# Substitutions in a minibinder against a bacterial secretion system C-terminal sorting domain-containing protein

The target is a bacterial secretion system C-terminal sorting domain-containing protein.

Target sequence: MPDQFSLHPVWPNPFNASATVTVDLPEASDLSVTVFGLDGREVAVLTQGYRPAGSHNLHFNGEGLATGVYFVQATTGDNQTIVRKVTLLK

Starting binder sequence: DKEITIPLKSKEEVEAMKKIVKKFARKNGGKIKEQPNGVLRVVVPLGDTTIVIFVTKKNLYIFIV

All structures and binding effects described here are computed predictions rather than measurements.

## Design 1: K33D + P45K + N59T

Following K33D + P45K + N59T, the complex shows greatly improved predicted binding over the start. None of the three original residues holds a steady contact with the target. Now Asp33 grazes the target's Phe36 and Lys45 grazes its Leu38, while Thr59 stays uninvolved. The binder's Glu3 even loses its packing and salt bridge with target Lys85, so the contacts do not explain the gain. This becomes the current lead, and later substitutions are likewise kept only if they improve on the lead.

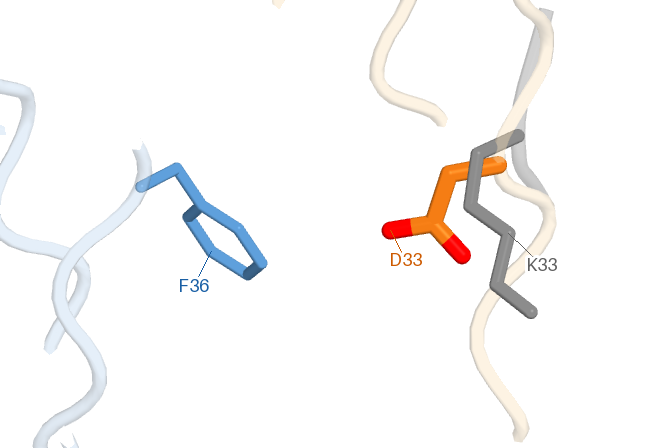
K33D beside target Phe36, with the old side chain gray, the new one orange and target residues blue. Here and below, any dashes link polar atoms that lie close in one sampled model; a bond that most other predictions lack is treated as absent in the text.

## Design 2: V43I + K57T + F63M

Next comes V43I + K57T + F63M, and predicted binding worsens sharply, with no reliable docking to inspect. In the lead, Val43 skims target Leu38 and Gly40, Lys57 hydrogen-bonds to the backbone of target Asp78, and Phe63 lies against target Phe71, Val83 and Lys85. Exchanging that flat ring for flexible methionine may be costly, though the other substitutions could contribute.

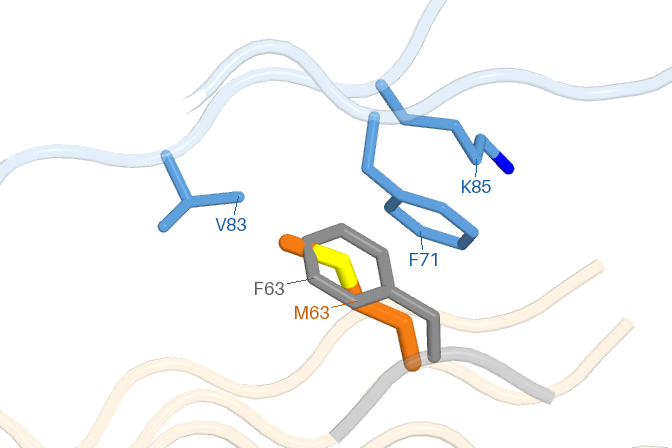
F63M with target Phe71, Val83 and Lys85.

## Design 3: D1Y + K57G + F63E

D1Y + K57G + F63E is a large predicted loss for binding, and the binder's placement becomes uncertain. Tyrosine cannot reproduce Asp1's salt bridge to target Lys85, and glycine removes the Lys57 side chain from the loop by target Asp78. Glutamate also puts a charge where Phe63 covered a largely hydrophobic patch. Any of these could matter.

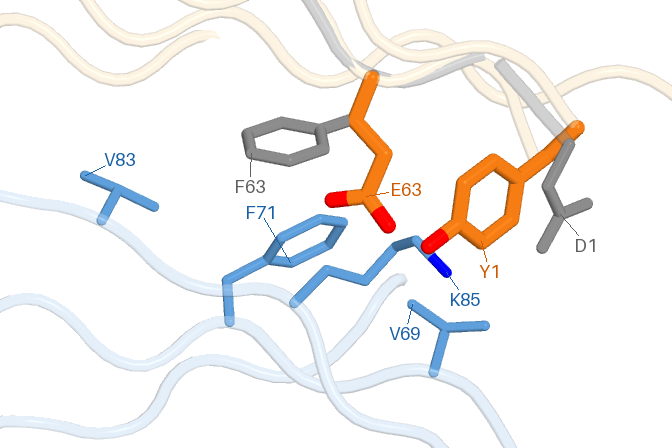
F63E and D1Y laid onto the earlier design's pose, with target Val69, Phe71, Val83 and Lys85.

## Design 4: D1W + T50Y + Y61V

Let's talk about D1W + T50Y + Y61V. It is predicted to hurt binding. Trp1 leans on target Lys85 in place of the salt bridge, and Tyr50 meets target Leu38 much as threonine did. Val61 loses the contact Tyr61 made with target Val83, probably because it is too short. The lost charge pair and the lost packing are both plausible causes.

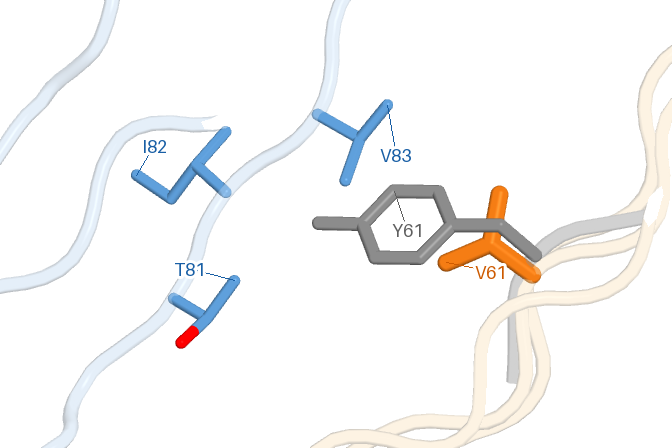
Y61V with target Thr81, Ile82 and Val83.

## Design 5: V52I + F63K + V65I

Within the binder, V52I + F63K + V65I greatly decreases predicted affinity, leaving no trustworthy model of the complex. In the lead, Val52 rests on target Phe71, and Val65 on target Leu38 and Val69. Isoleucine adds only one carbon to each. I suspect F63K more, since it replaces a ring with a positive charge near the target's Lys85, but it is not isolated here.

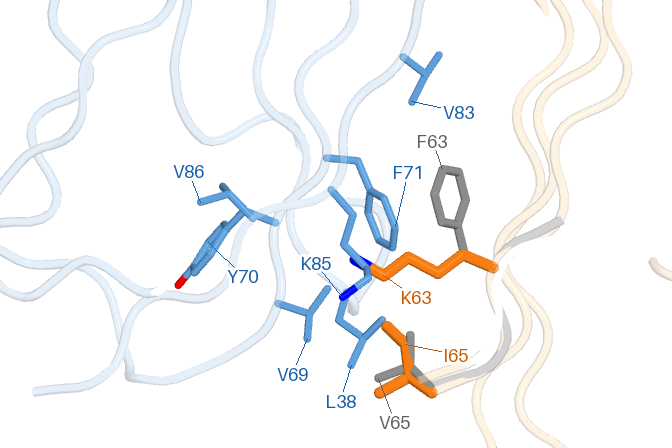
F63K and V65I laid onto the earlier design's pose, with target residues including Leu38, Val69, Phe71, Val83 and Lys85.

## Design 6: R41E + V52T + F54I

With R41E + V52T + F54I, the binder is predicted to fall far short of the current lead, and no convincing binding mode emerges. The binder's Arg41 had lain against target Phe36 and Gly40, hydrogen-bonding to the latter's backbone; glutamate is shorter and oppositely charged. Threonine brings a polar group to the contact with target Phe71, and isoleucine removes the Phe54 ring that covered Phe71 and Val83.

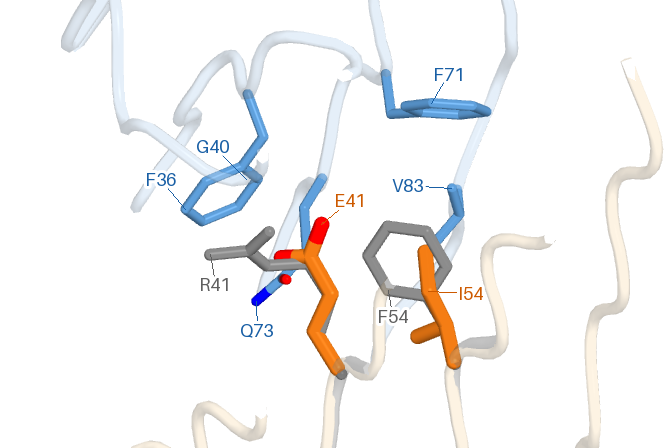
R41E and F54I laid onto the earlier design's pose, with target Phe36, Gly40, Phe71, Gln73 and Val83.

## Design 7: D33E + R41E + V43A

Following D33E + R41E + V43A, the complex shows severely impaired predicted binding and no well-defined arrangement. The binder's Asp33 and Val43 had only glancing contacts, which makes Arg41 the likelier source of trouble. Glutamate's carboxylate cannot donate a hydrogen bond to a backbone carbonyl as arginine can. Both R41E designs fare badly, though each carries other substitutions.

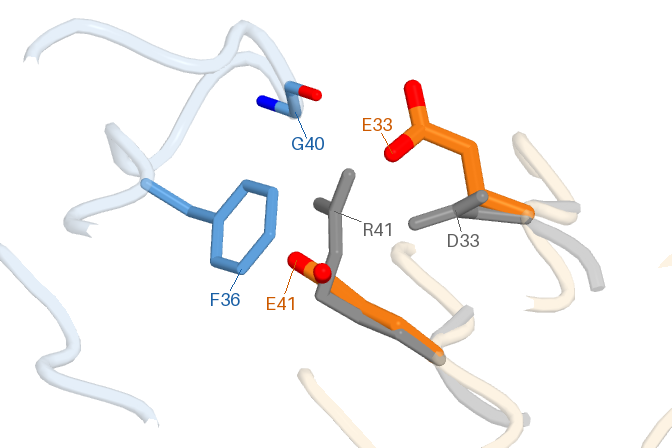
R41E and D33E laid onto the earlier design's pose, with target Phe36 and Gly40.

## Design 8: K31R + V39N + K58H

For K31R + V39N + K58H, predicted binding worsens greatly, and the model cannot place the binder with confidence. In the lead, Lys31 hydrogen-bonds to the backbone of target Asp39, Val39 sits against target Thr81, and Lys58 just brushes target Gln80. Arginine keeps the charge but alters the geometry, while asparagine is polar and suits a strand less well than valine. Their effects cannot be separated.

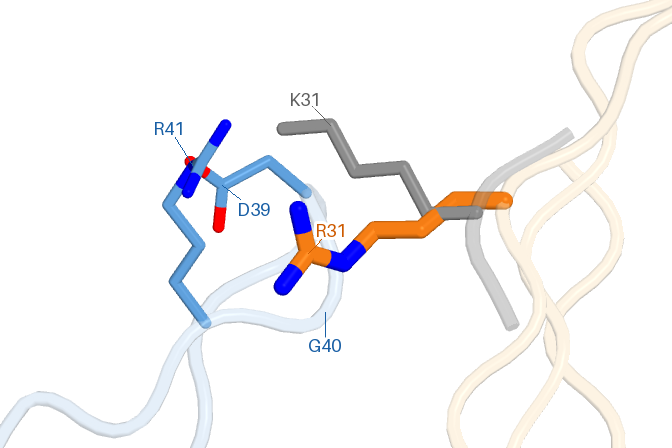
K31R with the target's Asp39, Gly40 and Arg41.

## Design 9: F54L

F54L alone is a large predicted loss for binding, with no dependable docked structure. Leucine is still hydrophobic, but it lacks the broad aromatic face that Phe54 lays over target Phe71 and Val83. This suggests that shape matters here as well as hydrophobicity.

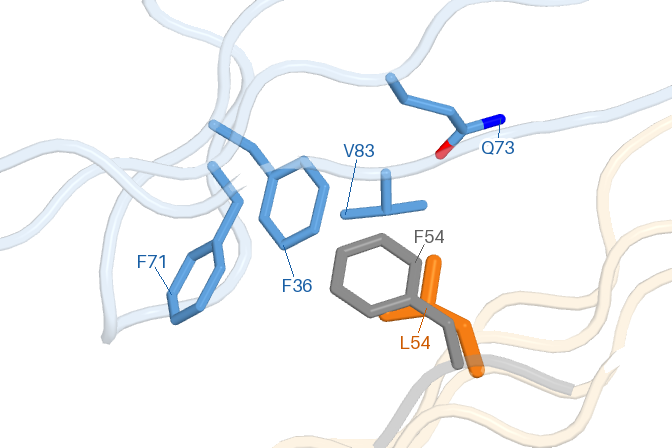
F54L with target Phe36, Phe71, Gln73 and Val83.

## Design 10: V43Y + K45P + K58G

Consider V43Y + K45P + K58G. It is predicted to hurt binding badly, leaving the binder's orientation unresolved. All three residues had only marginal contacts, so lost packing is a poor explanation. Tyrosine may crowd the target's loop around Leu38 and Gly40, and glycine may loosen the binder's own loop. K45P also reverses part of Design 1.

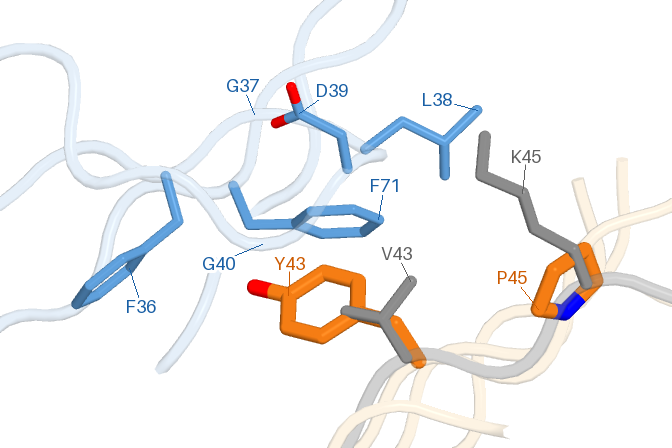
V43Y and K45P with target Phe36, Gly37, Leu38, Asp39, Gly40 and Phe71.

## Design 11: K57T + F63K + V65L

The K57T + F63K + V65L combination greatly decreases predicted affinity and yields no credible complex. Lysine again replaces the ring on target Phe71, Val83 and Lys85. The other substitutions disturb the residue bonded to target Asp78 and the one resting on Leu38 and Val69. The repetition points to position 63 without proving it responsible.

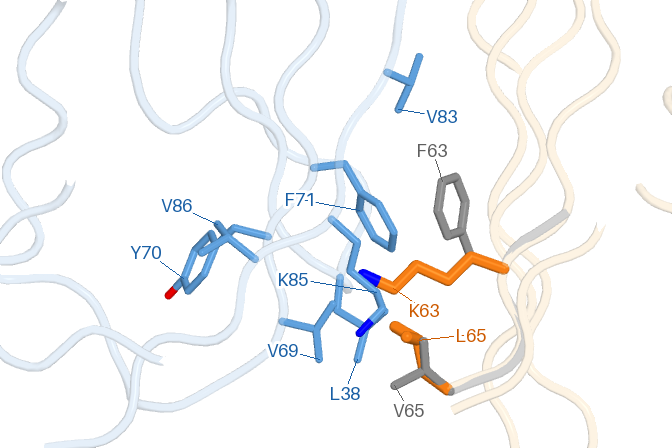
F63K and V65L laid onto the earlier design's pose, with target residues including Leu38, Val69, Phe71, Val83 and Lys85.

## Design 12: P7K

With P7K, the binder is predicted to outperform the current lead by a wide margin. Neither proline nor lysine has a steady target contact here, so the interface offers no explanation. Position 7 is in the binder's first strand, where replacing proline restores a backbone NH and might steady the fold. P7K joins the three substitutions from Design 1 in the new lead.

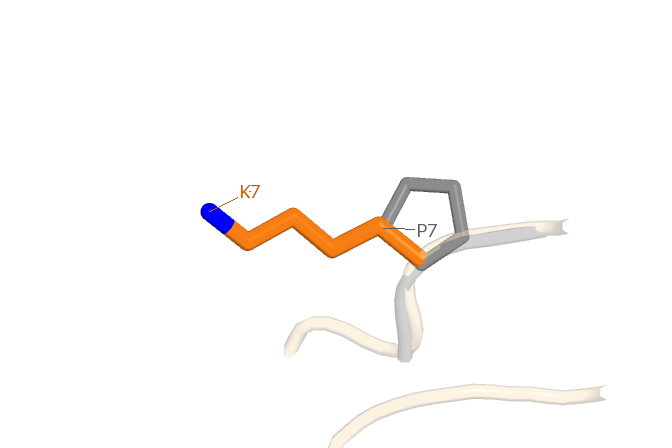
P7K, with no target residue close enough to be drawn.

## Design 13: Q35S + N37L + F54Y

Following Q35S + N37L + F54Y, predicted binding is heavily impaired and the docking becomes unreliable. In the lead, Gln35 hydrogen-bonds to target Gln73, and Asn37 both touches and hydrogen-bonds to target Thr75. Serine may be too short, and leucine's side chain cannot hydrogen-bond. Tyrosine keeps the ring at 54 but adds a hydroxyl near the hydrophobic patch, so there are three suspects.

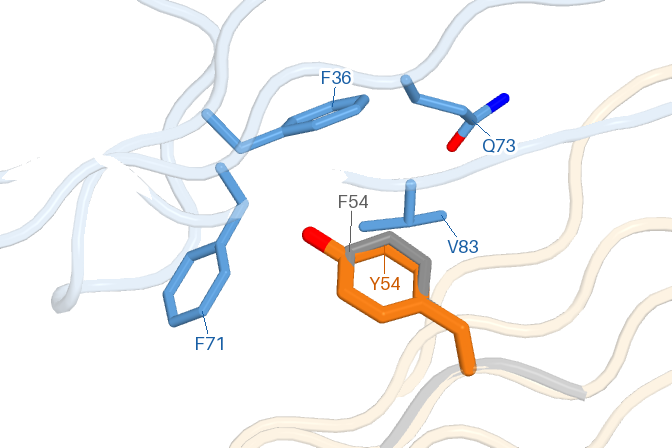
F54Y laid onto the earlier design's pose, with target Phe36, Phe71, Gln73 and Val83.

## Design 14: F54L

F54L returns, now on the lead carrying Lys7, and predicted binding worsens, though less steeply than before. This time the contacts can be read. Leu54 keeps target Val83 but trades Phe71 for Phe36. The binder's Val52 also picks up Phe36, while its Arg41 stops packing against target Gly40. The rearrangement apparently fails to compensate for the missing ring.

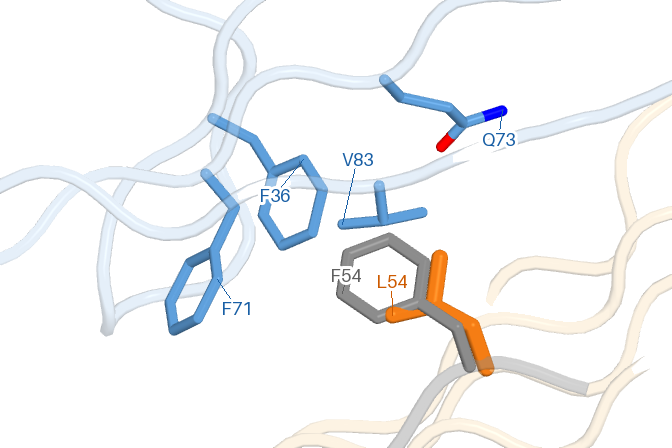
F54L with target Phe36, Phe71, Gln73 and Val83.

## Design 15: E3L + Y61F + F63M

E3L + Y61F + F63M is a major predicted loss for binding, and the binder finds no clear seat on the target. Glu3 was only in slight contact with target Lys85, and Y61F keeps the ring that met target Val83, removing just its hydroxyl. F63M, shared with Design 2, is the more likely cause, although it is never tested alone.

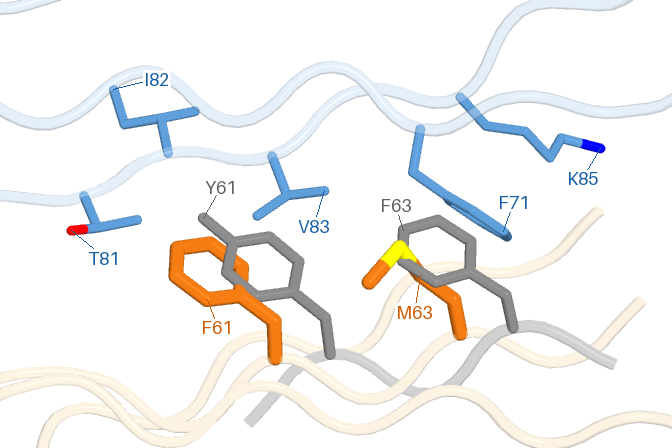
F63M and Y61F with target Phe71, Thr81, Ile82, Val83 and Lys85.

## Design 16: G29N

Now take G29N. It leaves predicted binding about the same. Neither residue at this binder loop position engages the target steadily, and asparagine can often adopt the turn conformations that glycine favors. The current lead keeps Gly29.

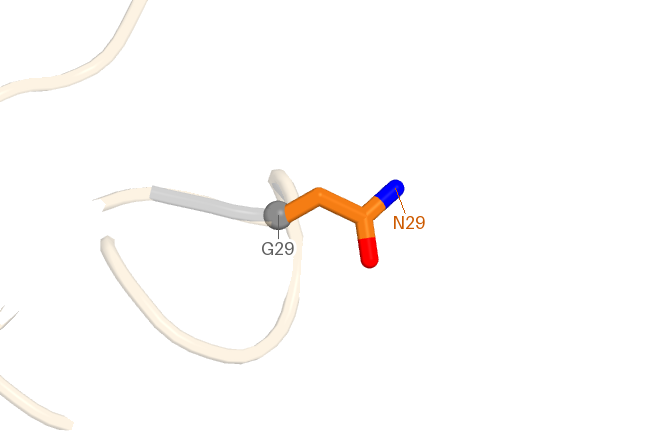
G29N, with no target residue close enough to be drawn.

## Design 17: F63W

Within the binder, F63W decreases predicted affinity. Trp63 reaches the same target residues as phenylalanine, namely Phe71, Val83 and Lys85, so no lost partner explains the drop. The larger indole may simply fit less well. Together with the methionine, glutamate and lysine designs, this suggests a site suited to phenylalanine's size and flatness.

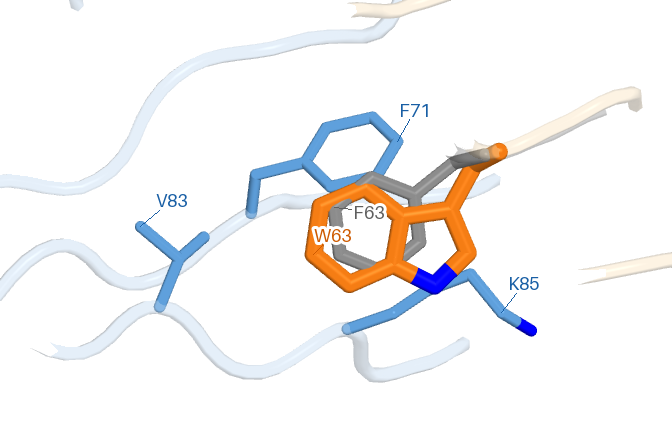
F63W with target Phe71, Val83 and Lys85.

## Design 18: K31L + Y61E + V65A

With K31L + Y61E + V65A, the binder is expected to underperform the current lead. Leu31 loses the hydrogen bond to target Asp39 and merely skims Gly40. Glu61 gives up target Val83, and Ala65 keeps target Leu38 but no longer reaches Val69. The binder's Glu3 regains its salt bridge to target Lys85, which appears too little to offset these losses.

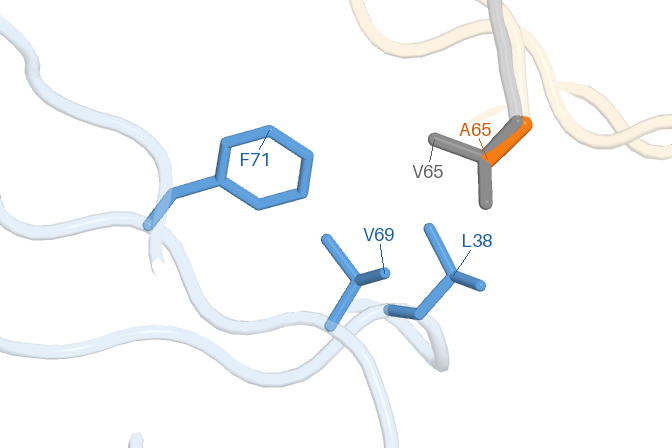
V65A with target Leu38, Val69 and Phe71.

## Design 19: L8F + K19E + P36K

Following L8F + K19E + P36K, the complex shows improved predicted binding. Binder positions 8 and 36 lie in loops and 19 in the helix, and none has a steady target contact before or after. An effect on the binder's own conformation is possible, but the contacts neither explain the gain nor single out a substitution. All three are kept.

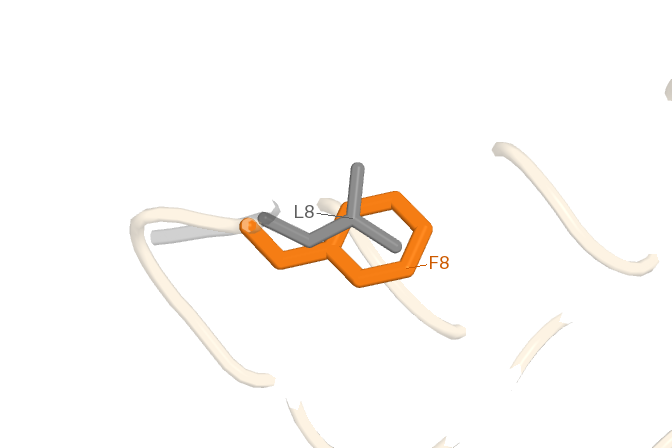
L8F, with no target residue close enough to be drawn.

## The final design and what the target wants

Design 19 is the best overall, with a confidently modelled interface and far better predicted binding than the start. It carries P7K + L8F + K19E + K33D + P36K + P45K + N59T.

Final binder sequence: DKEITIKFKSKEEVEAMKEIVKKFARKNGGKIDEQKNGVLRVVVKLGDTTIVIFVTKKTLYIFIV

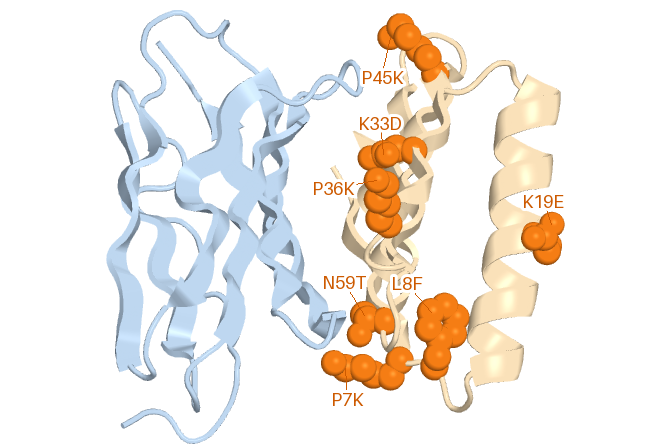
The final complex, with the target pale blue, the binder pale orange and side chains that differ from the start as orange spheres.

The predictions favor a hydrophobic sheet face centered on the binder's Phe54 and Phe63, both covering target Phe71 and Val83. These positions have the firmest evidence, since single substitutions at each lower predicted binding. Around them, the models retain Val52 on target Phe71, Tyr61 on Ile82 and Val83, Val65 on Leu38 and Val69, Thr50 on Leu38, and Val39 and Thr56 on Thr81.

At the rim, the predictions favor polar side chains with suitable reach. The binder's Arg41, Lys31 and Lys57 hydrogen-bond to the backbone of target Gly40, Asp39 and Asp78, respectively. Its Gln35 bonds to target Gln73, Asn37 rests on Thr75, and Asp1 pairs with Lys85. Support for these and for the smaller packing contacts is less direct, because it comes from combined substitutions or from the modelled structure alone.

The predictions argue against resizing either central phenylalanine, putting charge into the hydrophobic patch, or stripping the rim of hydrogen bonds. They favor preserving that face and varying positions with little or no target contact, where every computed gain arises, although such changes are not always tolerated.